Researcher: The target is a putative pre-16S rRNA nuclease from an unclassified Spirochaetota bacterium, and the binder is a 92-residue minibinder.

Target: MKRIMAIDYGDARIGIALTDPLQIISSGFKTIPNNKESYDTIYNICIEKDVESIVVGIPFDQNSKIGDAAKKVLSFVKNLQNYFKQKQFELPFYEEDERYSTRDALEAMREMKVKNNKKKELVDTIAAANILSSFMRNRQKIKLELDKYK

Starting design: SLRKLKDFLYEIFDVFKEKYPELVEESEEDLEKAKDETEILLVFFNNALNLNKDDLKKVLKMVEEAKGGDFDDYEEDIEFMIIIVKVVIARQ

The two are predicted to dock like this:
Amino acid sequence: MKRIMAIDYGDARIGIALTDPLQIISSGFKTIPNNKESYDTIYNICIEKDVESIVVGIPFDQNSKIGDAAKKVLSFVKNLQNYFKQKQFELPFYEEDERYSTRDALEAMREMKVKNNKKKELVDTIAAANILSSFMRNRQKIKLELDKYK
Amino acid sequence: SLRKLKDFLYEIFDVFKEKYPELVEESEEDLEKAKDETEILLVFFNNALNLNKDDLKKVLKMVEEAKGGDFDDYEEDIEFMIIIVKVVIARQ
């Protein structure tokens, strides 16, 4: 088996988590800046860590609809997939509904006195690891198909 | 220095070494490499994420007792560890 990656996309930062190669242990890996170099950084991690699939947290609104935050995530996924195609690289993407995550607790962590940029990055890494842990516990994995969200 | 905080985490990890031998081995390797408080907190989180709920409650008790102890220089880190465990418990 190969590793699974989870991504917590944010306007400023992207949190990344990985499983082990046997997909038993989920771990927060790192947070990277959200900029044009992020696609290549993610690609290189996928190659280096032998990633077979990517889980992306989707922040649906309270009516199970695609709001502005979810639209940004879906646009990011489209751009990442296009970047992967330019590298002649492809892997399946899965979605994880962030509404059923520990969103309230994570927001409380973000609102607390997190003064240090490194601790802000830690919260984003934790968010990615929670997405990954939730995905691994699901009985059914939901494939991310961008056509579904026109 | 970071030694006191690392020693505390080694103490926590030792409680689970027999039940979670591979997890603890990874946690101790990562802890040894950790260079700052944030990396230490990530090691703590990654360990906690893979514990069951009953073991997480044991960890929470250990961390809460440390809050009342001699970790004044690490008060913010101890508070963050408490929140981390509560986040992981709520996930389950």

How does the binder sit?

Modeller: All structures and outcomes here come from computation, with nothing measured. On binder helix 3, L41, L42, F45 and L49 cover a target surface including L122, I126 and A129, while N46 and N50 hydrogen-bond to the backbone of the target's strand at G28 and S26. On binder helix 5, F80, I83, I84 and V87 meet a hydrophobic patch around target M109 and I126. Binder D36, E76 and D77 form salt bridges with target K118 or K119.

Researcher: How does the binder fare with L23V+F45K+N46G+E76I?

Modeller: It ranks far worse, with no reliable pose. The candidate gives up F45's ring against target I126 and A129, N46's hydrogen bond to the strand, and E76's salt bridge. Any of these losses could matter, so the starting sequence stays as the working design.

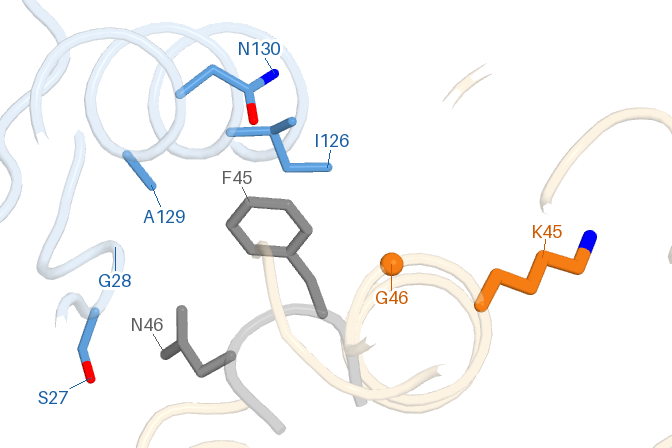
F45K and N46G laid onto the earlier pose near target S27, G28, I126 and A129, with old side chains gray, new ones orange and target residues blue. In every panel, a dashed line is a polar contact in that particular model; only those that persist from model to model count as bonds in the text.

Researcher: What about L49V, on helix 3?

Modeller: Predicted binding is reduced, and the change is dropped. Leucine lies against target S26, A129 and S133. The shorter valine keeps only S133 of these, and the lost packing apparently outweighs new backbone hydrogen bonds to S133 and R137.

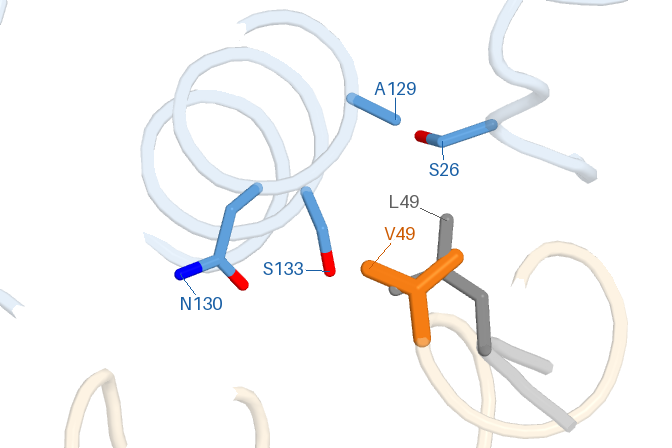
L49V beside target S26, A129, N130 and S133.

Researcher: And L41M+F45Y+L49D?

Modeller: The modelled interface deteriorates, so the working design stands. M41 and Y45 keep their predecessors' partners, while D49 trades leucine's packing for a hydrogen bond to target S133. Partly burying a charge may be costly, though that change is not isolated.

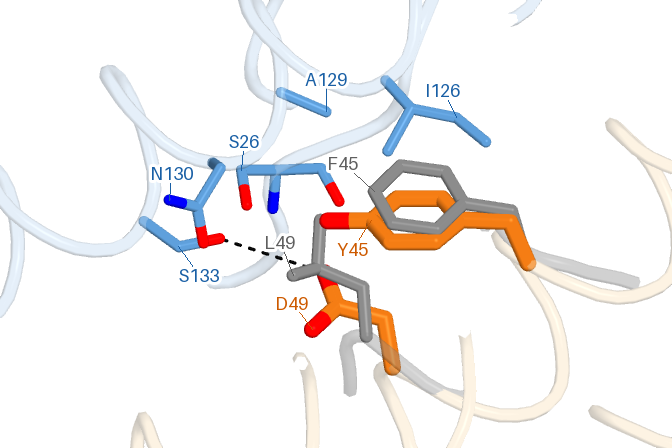
L49D and F45Y near target S26, I126, A129 and S133.

Researcher: What comes of L23F+L41R+F45G+E76S?

Modeller: It is predicted to be strongly deleterious and is discarded. No dependable pose emerges, but arginine would bring charge to the hydrophobic contact with target L122, glycine could loosen helix 3, and serine cannot make E76's salt bridge.

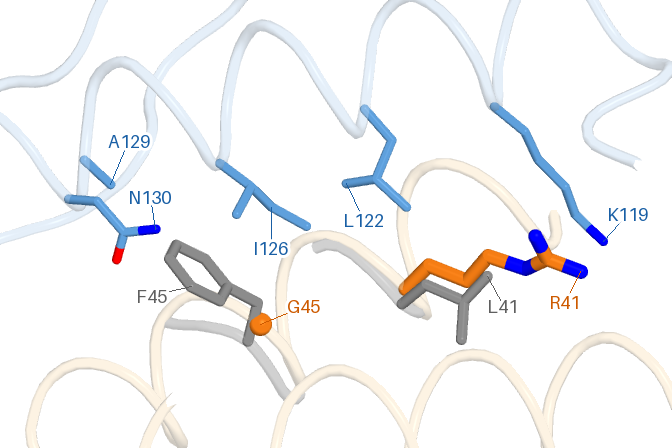
L41R and F45G laid onto the earlier pose near target K119, L122, I126 and A129.

Researcher: How about Q92H, at the C-terminus?

Modeller: That is predicted to be neutral. Glutamine and histidine both just graze target R137, and Q92 stays.

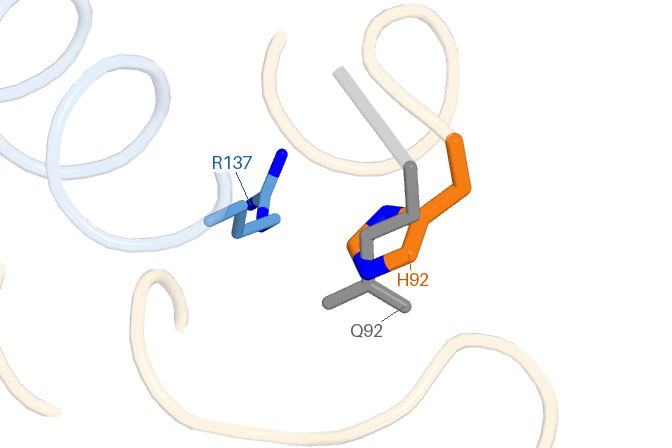
Q92H beside target R137.

Researcher: What does E26L+L42I+N46S+F80I do?

Modeller: Predicted binding is sharply reduced, and the pose becomes uncertain. Serine may be too short for N46's bond to target G28, and isoleucine may fill less of F80's site among target M109, L122 and V123. The causes cannot be separated, and nothing is kept.

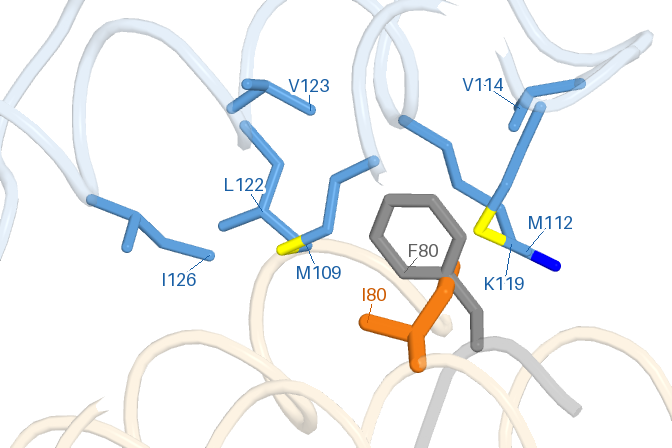
F80I among target M109, L122, V123 and I126.

Researcher: And L49V+I83M+V88A+R91N?

Modeller: This ranks better and becomes the working design. M83 adds target A108 to isoleucine's contacts with M109 and M112. Replacing R91 removes a positive charge near target R137, and N91 hydrogen-bonds to the backbone of target N130 while its own backbone bonds to R137. V49 makes a backbone hydrogen bond to S133, and position 88 has no lasting contact before or after. Since L49V ranks worse alone, the gain probably comes from its companions or the combination.

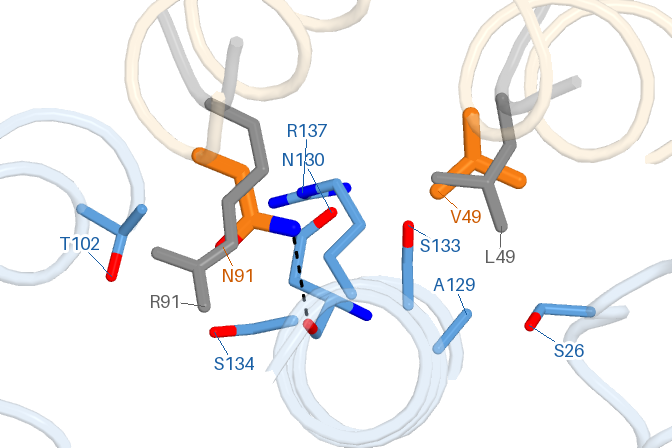
R91N and L49V near target T102, N130, S133 and R137.

Researcher: What happens with M83I?

Modeller: The reversal is predicted to be harmful. Isoleucine still meets target M109 and M112 but loses A108, suggesting that methionine's longer, flexible chain fits this patch better. M83 stays.

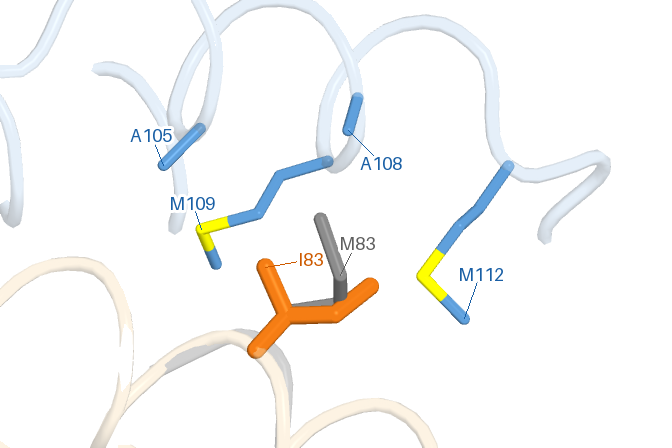
M83I against target A105, A108, M109 and M112.

Researcher: What about E76R, on helix 5?

Modeller: The modelled interface deteriorates badly, so E76 is retained. The salt bridge to target K119 disappears and the binder adopts another pose, with R76 near the equally positive target R137. Repulsion from K119 may disfavor the original placement.

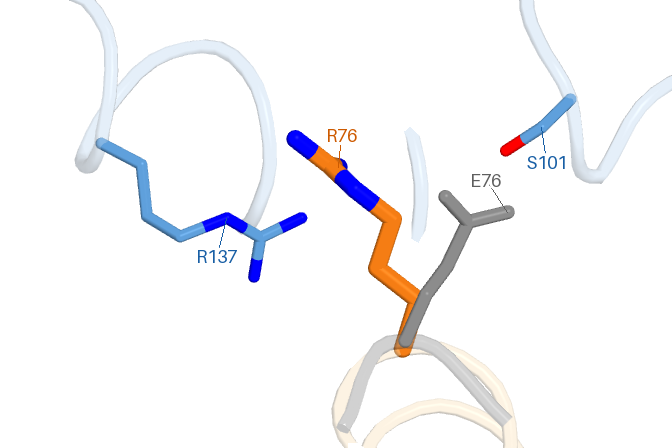
E76R near target S101 and R137, with the old binder laid onto the new pose.

Researcher: How does N50K+F80H+N91R fare?

Modeller: It ranks far worse and is set aside. K50 still touches target I25 but loses the hydrogen bond to S26's backbone. The more polar H80 loses target M109, L122 and V123. R91 hydrogen-bonds to target N130 and S133, yet restores the like charge beside R137. Each change could contribute.

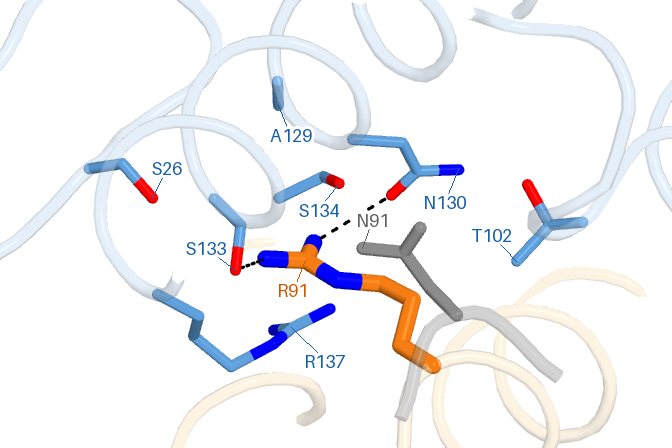
N91R near target T102, N130, S133 and R137.

Researcher: And Q92Y?

Modeller: Predicted binding is improved, and this becomes the working design. Where glutamine only brushes target R137, tyrosine rests against it, and the binder's backbone gains a hydrogen bond to target R99. An aromatic ring is a plausible partner for arginine's flat, charged group.

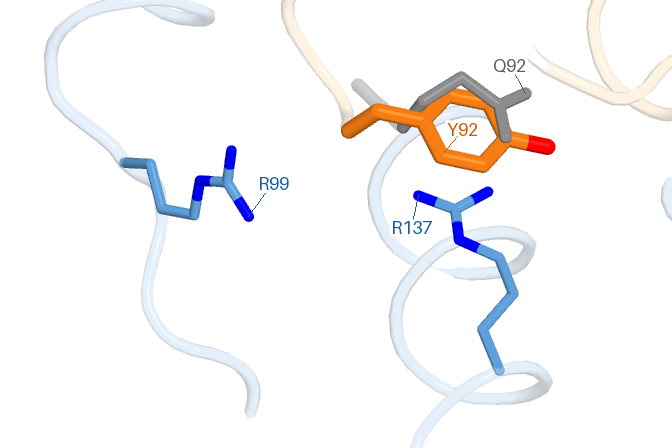
Q92Y with target R99 and R137.

Researcher: What comes of E26T+D36Q+L42E+M83I?

Modeller: The set is predicted to be very harmful and is not kept. T26 loses a faint contact with the target's strand, and Q36 loses the salt bridge to target K118. E42 loses target G28 and puts a charge against hydrophobic L122. I83 again misses A108, though alone it costs less, so the other changes probably add to the damage.

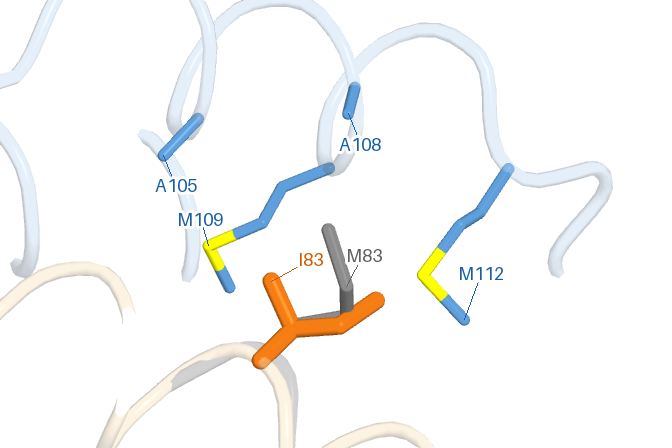
M83I near target A108, M109 and M112.

Researcher: How about L41Y+F45S+D73E?

Modeller: The modelled interface improves greatly, making this the working design. Y41 keeps target L122 but loses K119, S45 keeps I126 but loses A129 and N130, and loop position 73 has no lasting contact either way. Binder E26 now packs against target I25, T38 hydrogen-bonds to N116, and V49 reaches A129, while the salt bridges from binder D36, E37 and E76 vanish. A smaller residue at 45 may let helix 3 settle differently, but the contacts do not clearly explain so large a gain.

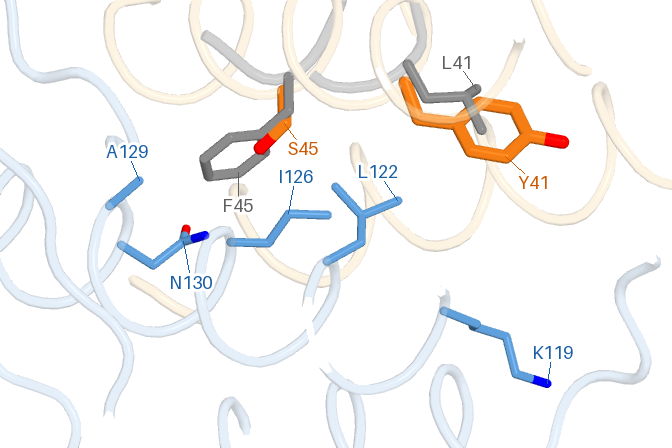
F45S and L41Y near target K119, L122, I126 and A129.

Researcher: What does E26D do, on helix 2?

Modeller: Predicted binding is essentially unchanged. The shorter aspartate has only a glancing contact with target I25, so glutamate's packing there seems to count for little. E26 stays.

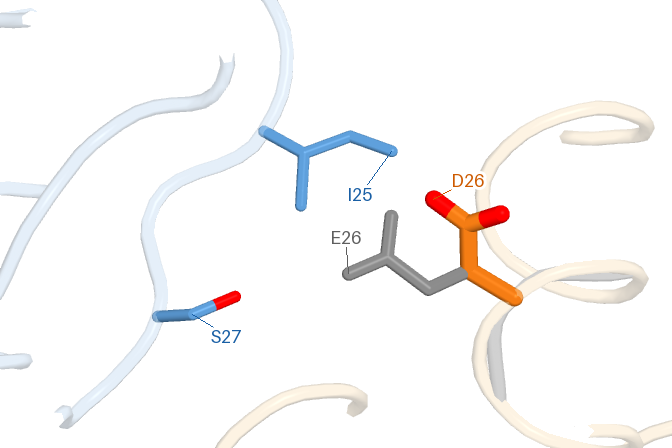
E26D beside target I25 and S27.

Researcher: And Y92H?

Modeller: It is predicted to be harmless but no improvement, so Y92 stays. Histidine preserves the packing against target R137 and the backbone bond to R99. In the starting design histidine only grazes R137, so the benefit of a ring here may depend on its surroundings, perhaps N91.

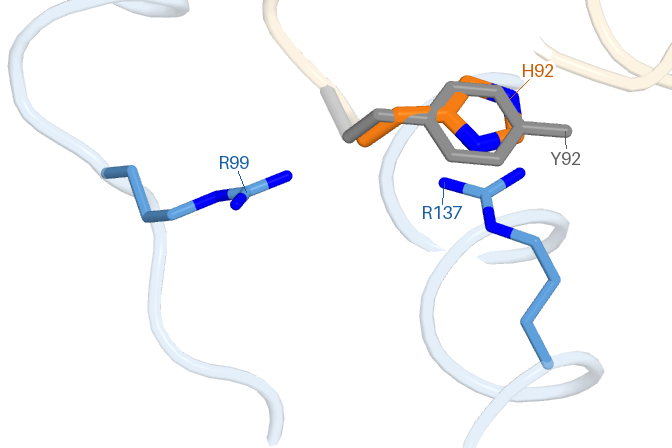
Y92H with target R99 and R137.

Researcher: Which design is best overall?

Modeller: The one carrying L41Y+F45S+L49V+D73E+I83M+V88A+R91N+Q92Y. It ranks far better than the start, with a confidently predicted interface.

Final design: SLRKLKDFLYEIFDVFKEKYPELVEESEEDLEKAKDETEIYLVFSNNAVNLNKDDLKKVLKMVEEAKGGDFDEYEEDIEFMIMIVKVAIANY

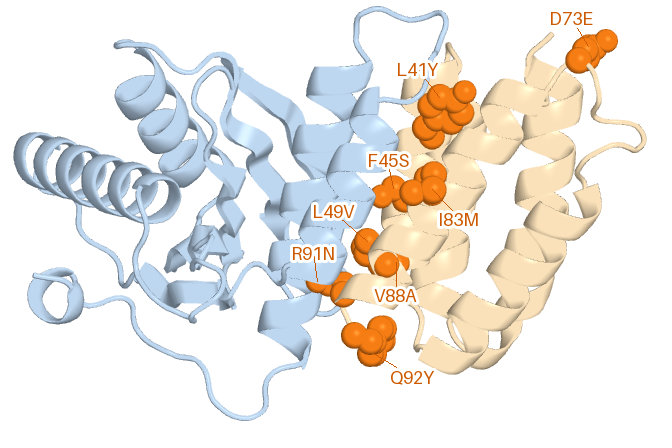
The whole final complex, with the target pale blue, the binder pale orange and side chains that differ from the start as orange spheres.

Researcher: What does this target want from a binder?

Modeller: The predictions favor hydrophobic side chains over the target's M109, L122 and I126 surface: binder L42, F80, I84 and V87, with methionine preferred to isoleucine at 83. They favor keeping N46 and N50 bonded to the target's strand, although those positions, like 42 and 80, change only in groups. Near target R137 they favor uncharged asparagine at 91, again on grouped evidence, followed by tyrosine or histidine at 92. Position 45 need not be large, since serine does well alongside Y41 and E73.

They disfavor arginine at 76, near the target's lysines, even though E76's salt bridge is dispensable. Candidates with charges at 41, 42, 45 or 49, or glycines in helix 3, also rank worse, though always with other changes present.